The target is the PUA-like RNA-binding domain protein of an archaeon in the Candidatus Woesearchaeota, annotated as related to rRNA small subunit methyltransferase F. Its site combines a lysine-bearing helix near the N terminus with exposed hydrophobic side chains and loops that carry glutamates.

Target sequence: MLTIMRNKEIKKILSEIKDQFDCGIKGEHLFLISKNDKVYIANPELQEINTENLKINNTGSYFGKIERAGFRLSIEGSEILDNPKKNILELTDEEFQAYMAGENLMLDEKQENAYKIIKYKKHFIGCGRVSNNVLLNYIPKARRAKENN

Starting minibinder, 83 residues: MRPERTILLAFPRPRDPEDEAALEALLDRVADRLEERYPDIEAAYIISDKVPERQAAFFGRPFTPEEKAELRRAVEELLRELR

In silico complex, binder last:
């Protein structure tokens, strides 16, 4: 069940995104949250808002998850960042293949422990976390490359 | 524990950014006061170009007509008080 997020909760998430990536997000969104701390965004076309007692269904796009280490953006969430300025990790072709197959990546150069926006060429492909110079992979199983079938 | 019911206050976006910031600050205070007065609800708001006129929506476990009328009145009182 999704519930509408309170504005203090939304501001906390946006502040964490600002701290992590020095940016905001594009567009206007209604924010929803599940019991397991997954955050979703929906279109705020509110012509139906006068319809009282509407239940909130599982609608909208998965935006990210609240975790102890910080807010972890989904693939779709990373795509709506408004000009992120830091903590961007660009992958080589080989790293991209491994990452999309679900592998964690051993990084050649020292990186601070942080969430990183993962970039391949022009595309943001979600958020990974660097821990002890390993990029941890959060690509959902359903979104992984099928080459190993 | 998260309450099962939410009132969402929807406002048209003001043209002037300073007026928008003032509205946001006001709505933060209104939401806090609503939750203090009515511990079984959560209060949220949205300020959007897609909202044609200010309004309230009710989500989650059903509200009675009497509860909705009380909450609408409380919102109006708080908007005047905290302005």
């Amino acid at each position: 069940m999704l519930t509408i997020m309170r504005n203090k909760e939304i501001k906390k998430i946006l502040s964490e995104i600002k701290d992590q990536f020095d940016c905001g997000i594009k567009g206007e969104h209604l924010f929803l949250i599940s019991k397991n701390d997954k955050v979703y965004i929906a279109n705020p076309e509110l012509q139906e808002i006068n319809t009282e007692n509407l239940k909130i269904n599982n609608t909208g796009s998965y935006f990210g998850k609240i975790e102890r280490a910080g807010f972890r953006l989904s693939i779709e969430g990373s795509e709506i960042l408004d000009n992120p300025k830091k903590n961007i990790l660009e992958l080589t072709d080989e790293e991209f293949q491994a990452y999309m197959a679900g592998e964690n990546l051993m990084l050649d150069e020292k990186q601070e422990n942080a969430y990183k926006i993962i970039k391949y060429k022009k595309h943001f492909i979600g958020c990974g976390r660097v821990s002890n110079n390993v990029l941890l992979n959060y690509i959902p199983k359903a979104r992984r490359a099928k080459e190993n079938n | 524990m998260r309450p099962e019911r939410t009132i969402l206050l929807a406002f048209p976006r003001p043209r002037d950014p300073e007026d928008e910031a003032a509205l946001e600050a006001l709505l933060d205070r209104v939401a806090d006061r609503l939750e203090e007065r009515y511990p079984d609800i959560e209060a949220a708001y949205i300020i959007s170009d897609k909202v044609p006129e200010r309004q309230a929506a009710f989500f989650g476990r059903p509200f009675t007509p009497e509860e909705k009328a009380e909450l609408r009145r409380a919102v109006e009182e708080l908007l005047r008080e905290l302005r």

All structures and changes in binding described here are computed, and none is measured. Each candidate is made from the best design so far, the parent, and compared with it. Target residues are always marked as such; all others belong to the binder.

## Candidate 1: Arg72→Asn

Arg72, in the second helix, grazes target Glu52. With asparagine there, the binder is predicted to bind about as strongly as the parent, which is retained. Asn72 makes no steady contact, suggesting that the original one contributes little.

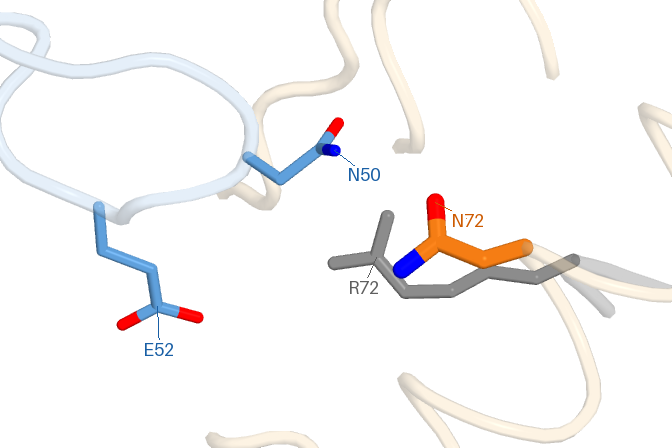
Arg72→Asn, with the old side chain in gray, the new one in orange, and target Asn50 and Glu52 in blue. The close-ups each come from a single predicted structure, whose polar contacts are dashed; some don't hold up in repeat predictions, and the text doesn't count them.

## Candidate 2: Ile47→Asn

Ile47, in the second strand, only brushes target Glu28. Predicted affinity declines, and the swap is dropped. Asn47 keeps that marginal contact, but Leu8 leaves target Ile4, and Glu24 loses its packing and salt bridge with target Lys11. Asparagine suits strands less well than isoleucine and may unsettle the fold that positions these residues.

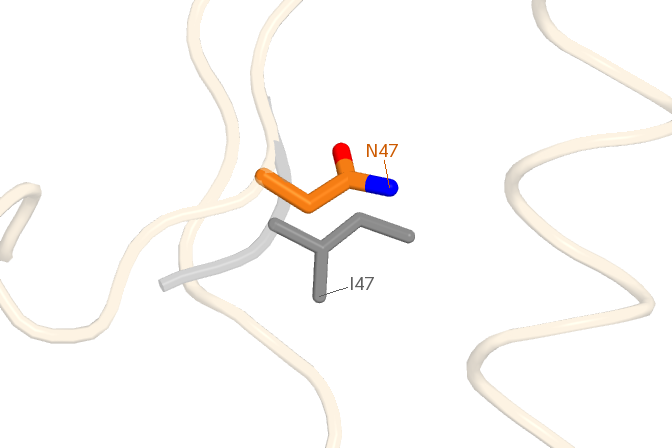
Ile47→Asn, with no target residue near enough to be drawn.

## Candidate 3: Arg72→Glu

This swap reverses the charge of a residue just within reach of target Glu52. The binding outlook is likely neutral, so the parent stays. Glu72 has no lasting contact, while Leu8 parts from target Ile4 and Gln55 from target Ile49. The new acid probably lies too far out for repulsion to matter.

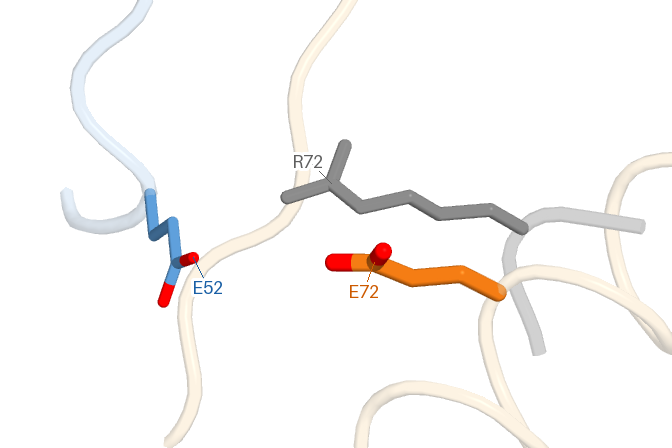
Arg72→Glu beside target Glu52.

## Candidate 4: Glu24→Asp, Tyr45→Lys, Gln55→Ala

Glu24, in the first helix, forms a salt bridge with target Lys11. Tyr45, in the second strand, hydrogen-bonds to that lysine and holds target Asn7 through packing and a backbone hydrogen bond. Gln55, in the third strand, rests on target Ile49.

The candidate is predicted to bind far more weakly than the parent and is discarded. It cannot be placed reliably on the target. Lys45 may repel target Lys11, but the three effects cannot be separated.

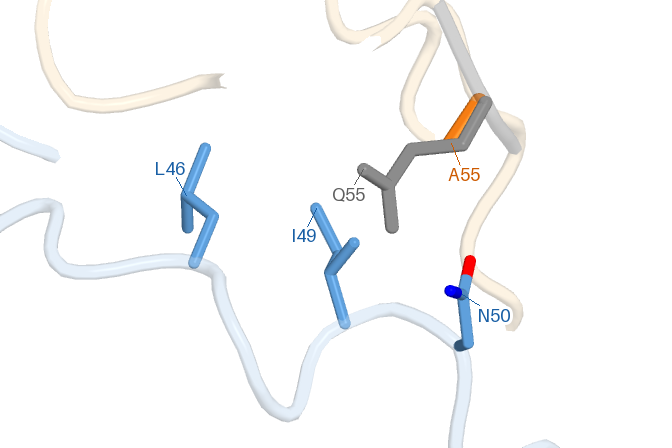
Gln55→Ala laid onto the parent's pose, with target Leu46, Ile49 and Asn50.

## Candidate 5: Glu24→Lys

Glu24 lies against target Lys11 and pairs with its charge. Computed affinity falls steeply with lysine, so glutamate is kept. No dependable binding mode emerges, plausibly because an attraction has become a repulsion between two lysines.

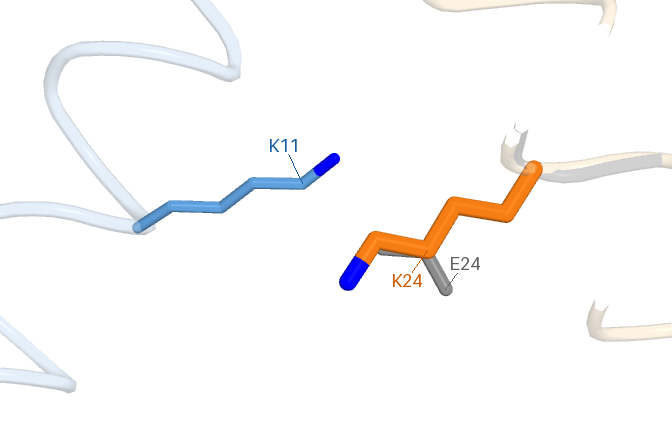
Glu24→Lys laid onto the parent's pose, with target Lys11.

## Candidate 6: Asp32→Glu, Tyr45→Phe, Phe59→Ala

Asp32, in the first helix, pairs with target Lys8, and Tyr45 engages target Asn7 and Lys11. Phe59, in the third strand, covers target Ile4, Leu54 and Ile56. The predicted outlook is strongly negative, and the parent stands. The modelled complex is uncertain. Lengthening the acid, removing the tyrosine hydroxyl and uncovering the hydrophobic patch could each contribute.

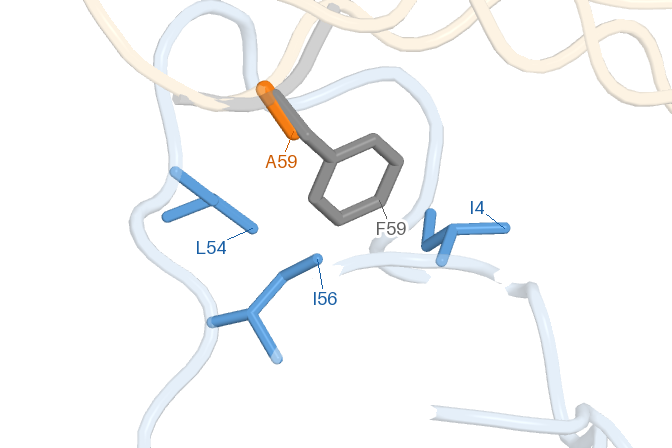
Phe59→Ala laid onto the parent's pose, with target Ile4, Leu54 and Ile56.

## Candidate 7: Phe59→Val

A small branched side chain replaces the ring over target Ile4, Leu54 and Ile56. This binder is expected to bind about as well as the parent and is not adopted. Val59 reaches the same residues, and Phe58 gains a main-chain hydrogen bond with target Glu52. The patch apparently does not require an aromatic partner.

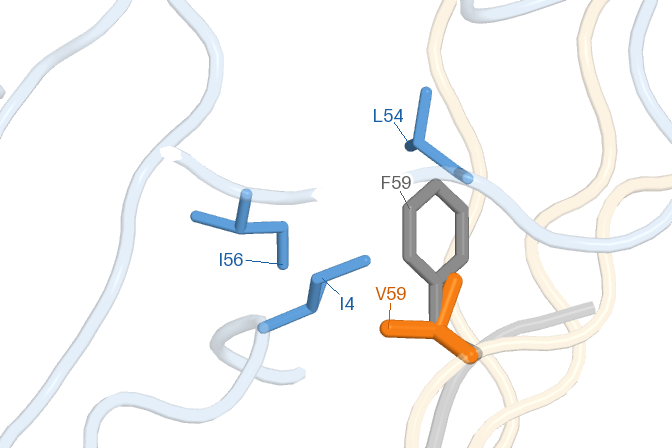
Phe59→Val with target Ile4, Leu54 and Ile56.

## Candidate 8: Arg72→Gly

Glycine removes the side chain that skims target Glu52. Predicted affinity drops sharply, and the swap is rejected. The binder finds no convincing position on the target. Since asparagine and glutamate are tolerated here, the likely cause is glycine's flexibility destabilizing the second helix.

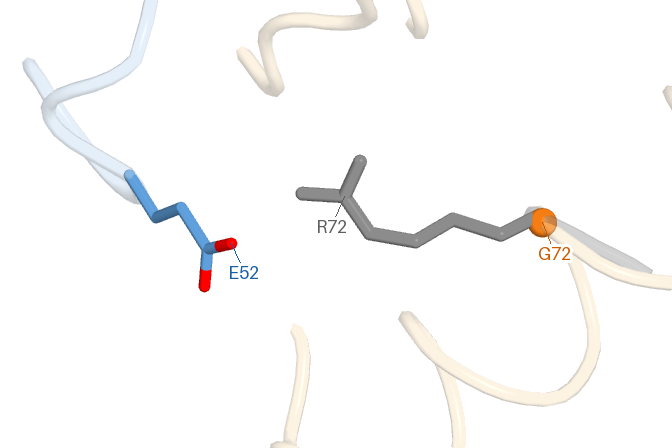
Arg72→Gly laid onto the parent's pose, with target Glu52.

## Candidate 9: Phe58→Leu

Phe58, in the third strand, makes only glancing contact with target Glu52, Asn53 and Leu54. The modelled outlook for leucine is strongly negative, so phenylalanine stays. No reliable complex results. Such light contacts do not explain the loss; the ring may support the binder's own fold.

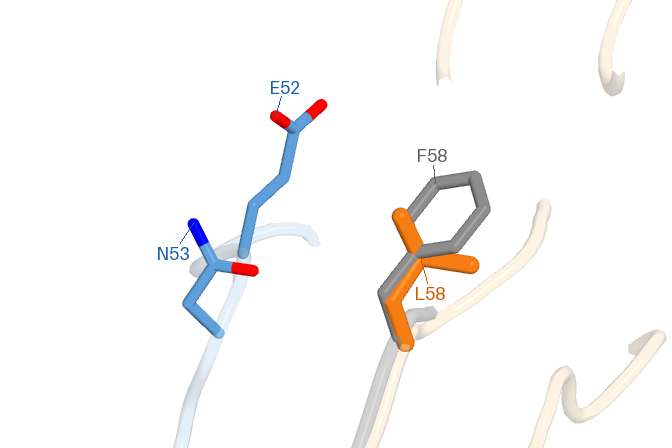
Phe58→Leu laid onto the parent's pose, with target Glu52 and Asn53.

## Candidate 10: Phe58→Ser

The same ring, at the edge of target residues 52 to 54, gives way to a small polar group. This binder is predicted to bind much more weakly than the parent and is set aside. Its placement is unresolved. Neither leucine nor serine substitutes, which suggests a need for aromatic size or shape.

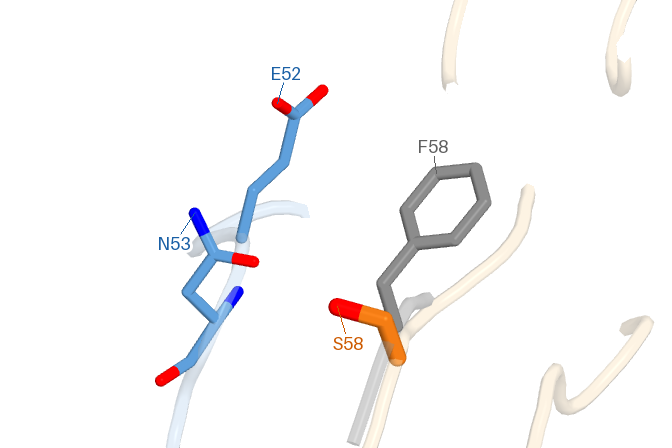
Phe58→Ser laid onto the parent's pose, with target Glu52 and Asn53.

## Candidate 11: Glu24→Val, Phe63→Asp, Lys68→Ile

Glu24 pairs with target Lys11, and Lys68, in the second helix, with target Glu52. Phe63 sits in a loop without a steady target partner. Expected affinity is far below the parent's, and none of the swaps is kept. There is no trustworthy pose to inspect. Removing salt bridges on both flanks may be responsible, as may a charge at position 63 that disturbs the fold.

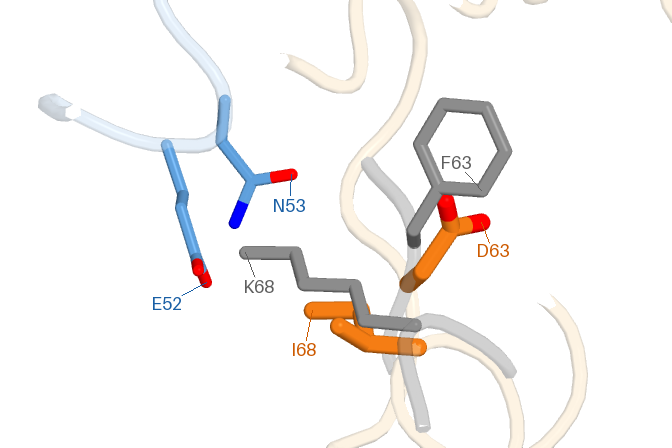
Lys68→Ile and Phe63→Asp laid onto the parent's pose, with target Glu52 and Asn53.

## Candidate 12: Glu24→Val

Here only the glutamate paired with target Lys11 changes. The predicted outlook is neutral, leaving the parent in place. Val24 scarcely reaches the lysine, and Tyr45 loses its hydrogen bond to it. Asp28 also pairs with target Lys11, which may explain why position 24 tolerates losing its charge but not reversing it. This swap alone does not account for the previous candidate's decline.

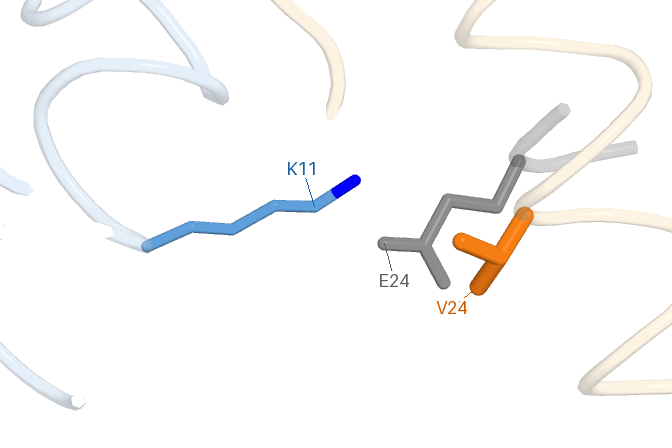
Glu24→Val beside target Lys11.

## Candidate 13: Arg72→His

Histidine replaces the arginine on the fringe of target Glu52. Modelled binding is about as strong as the parent's, and arginine is retained. His72 holds no steady contact, consistent with a position that matters more to the helix than to the interface.

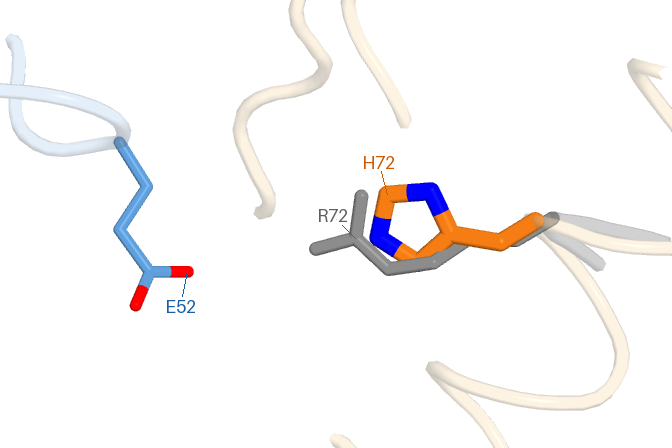
Arg72→His beside target Glu52.

## Candidate 14: Ala43→Arg

Ala43, in the second strand, lightly touches target Arg6. Predicted affinity declines greatly, so alanine stays. The binder has no well-defined seat on the target. A bulky cation probably crowds or repels target Arg6, which in the parent pairs with Glu35 and Glu42.

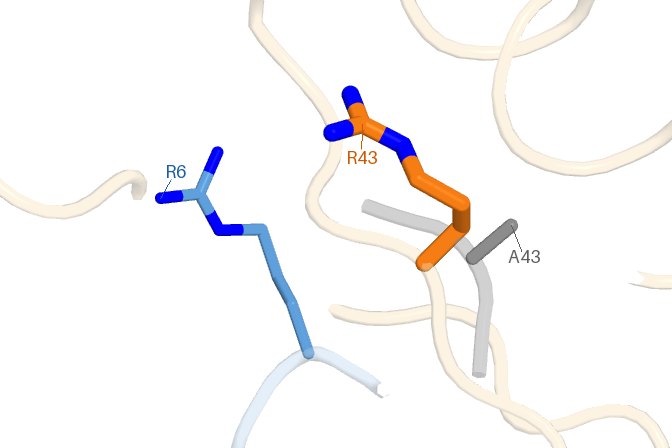
Ala43→Arg beside target Arg6.

## Candidate 15: Ala57→Lys

Ala57, in the third strand, rests against target Ile49. The computed outlook for lysine is positive, and this candidate becomes the parent.

Lys57 lies against target Leu46, and the surrounding packing shifts. Leu8 moves from target Ile4 to target Leu46, Ile46 meets target Leu30, and Ser48 meets target Pro44. Gln55 releases target Ile49, and Phe59 releases target Ile56. Lysine's long hydrocarbon stem can cover nonpolar surface beyond alanine's reach, and the gain may come from this together with the reseated interface.

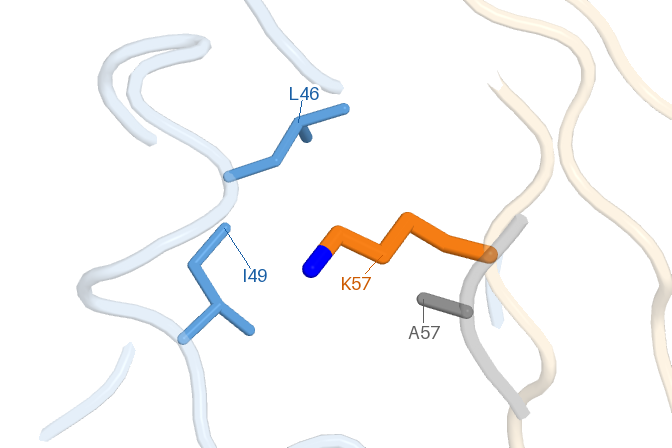
Ala57→Lys with target Leu46 and Ile49.

## Candidate 16: Asp49→Thr

Asp49, in a loop, makes a backbone hydrogen bond to target Glu28, with the two negative charges close together. Predicted affinity improves on the parent, and threonine is carried forward. Thr49 keeps the backbone bond, adds another hydrogen bond and nestles against the glutamate. The likely benefit is that a neutral hydrogen-bond donor replaces a repelling charge.

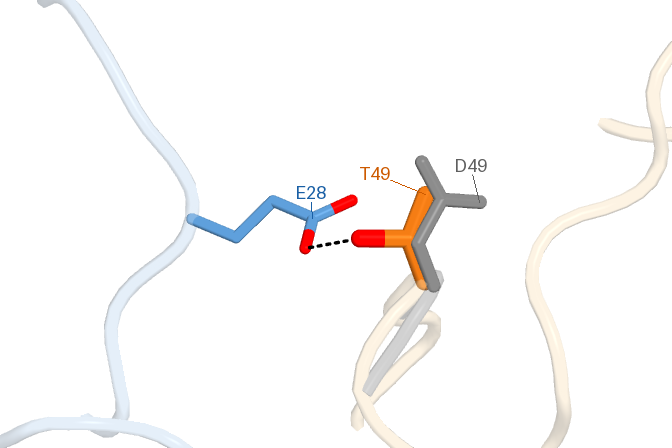
Asp49→Thr beside target Glu28.

## Candidate 17: Phe59→Leu

In the present parent, Phe59 contacts target Ile4, Ile49, Thr51 and Leu54. The leucine variant is predicted to bind more weakly and is dropped. Leu59 retains only target Ile4 and Thr51, while Thr6 loses target Ile4 and Leu8 loses target Leu46. Because the smaller valine is tolerated in an earlier parent, shape or context seems a better explanation than size.

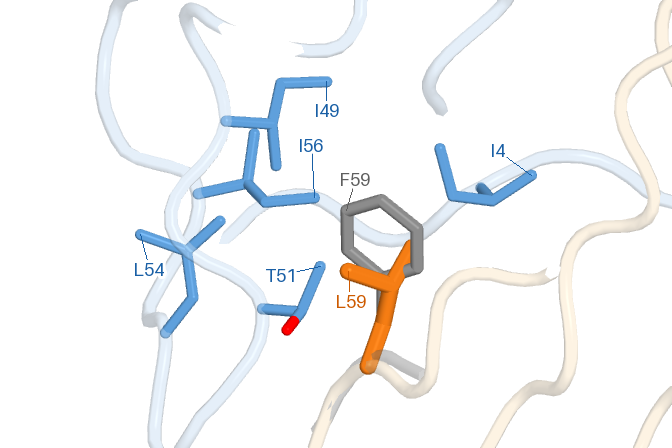
Phe59→Leu with target Ile4, Ile49, Thr51, Leu54 and Ile56.

## Candidate 18: Ile46→Tyr, Val51→Ala, Phe59→Ser

Ile46, in the second strand, sits on target Leu30 and Pro44. The loop residue Val51 brushes target Pro44 and Leu46, and Phe59 spans target Ile4, Ile49, Thr51 and Leu54. The predicted outlook is positive, and all three swaps enter the parent.

Tyr46 extends across target His29, Leu30, Pro44 and Leu46. Ala51 just reaches target Leu46, and Ser59 contacts only target Leu54. Leu8 exchanges target Leu46 for target Ile4, Leu30 and Leu54, while Ser48 and Lys50 leave target Pro44. The tyrosine and the new packing of Leu8 may compensate for the lost phenylalanine, although no single swap can be credited.

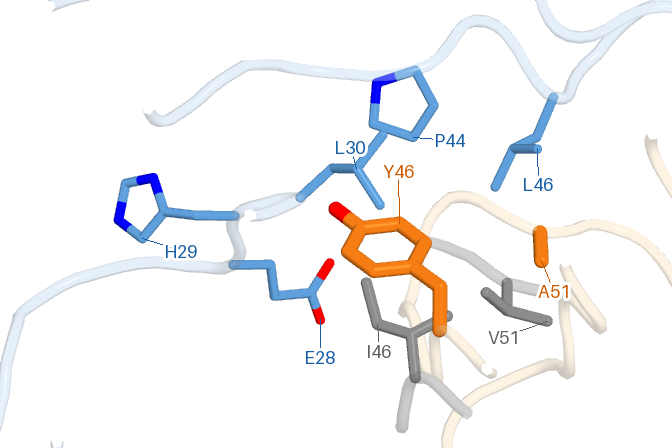
Ile46→Tyr and Val51→Ala with target Glu28, His29, Leu30, Pro44 and Leu46.

## Candidate 19: Lys50→Gln

Lys50, in a loop, makes a backbone hydrogen bond to target Gln47. Glutamine is predicted to weaken binding, so lysine is kept. Gln50 lacks that bond and only grazes target Glu28 and Glu45. Leu8 loses target Leu54, Glu53 loses target Ile49, and Gln55 loses its hydrogen bond to the backbone of target Leu46. A positive charge may help hold this loop against its acidic surroundings.

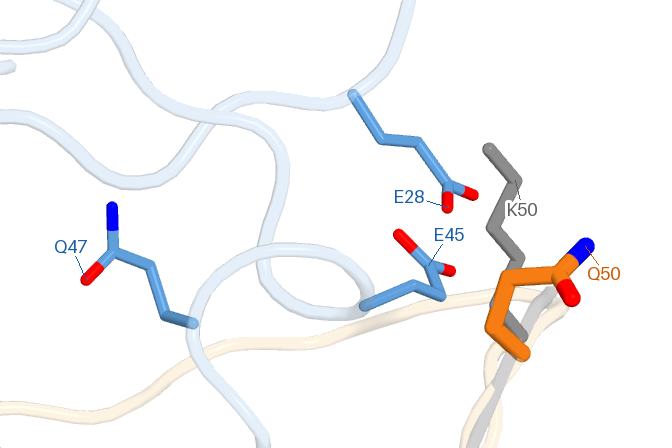
Lys50→Gln with target Glu28, Glu45 and Gln47.

## The resulting design

Candidate 18 is the best overall, with predicted binding far better than the starting design's. It carries Ile46→Tyr, Asp49→Thr, Val51→Ala, Ala57→Lys and Phe59→Ser.

Final sequence: MRPERTILLAFPRPRDPEDEAALEALLDRVADRLEERYPDIEAAYYISTKAPERQAKFSGRPFTPEEKAELRRAVEELLRELR

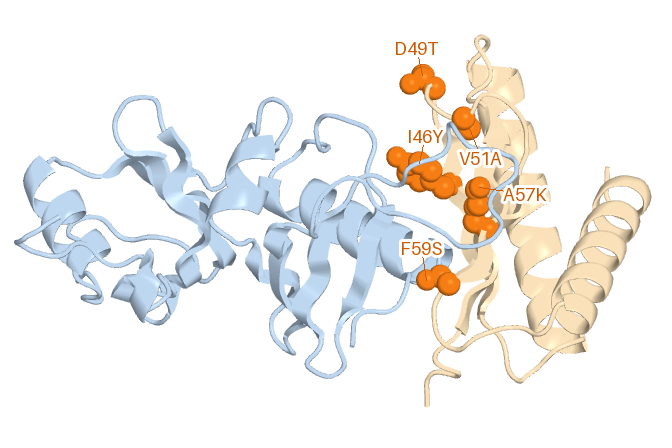
The final complex, with the target in pale blue, the binder in pale orange, and side chains that differ from the start as orange spheres.

The predictions favor a hydrophobic center flanked by complementary charges. At the center, Leu8 and the aromatic Tyr46 together cover target Ile4, Leu30, Pro44, Leu46 and Leu54. Position 57 suits a long side chain with a polar tip: in the final complex, Lys57 lies on target Leu46 and Leu54 and hydrogen-bonds to target Thr51 and the backbone of target Glu48.

On one flank, acids at positions 24, 28, 32, 35 and 42 meet target Arg6, Lys8 and Lys11, while Tyr45 holds target Asn7. Among the acidic loops, target Glu28 is matched by Arg13 and the hydroxyls of Ser48 and Thr49, and target Glu52 by Lys68 and the seemingly dispensable Arg72. The models also favor lysine at position 50 and phenylalanine at position 58, whose backbone pairs with target Glu52 and Leu54. The choice at position 59 appears to depend on its neighbors.

The predictions argue against positive charges at positions 24 and 43, an acid at 49, and swaps likely to weaken the binder's own fold, such as asparagine at 47, a smaller residue at 58 or glycine at 72.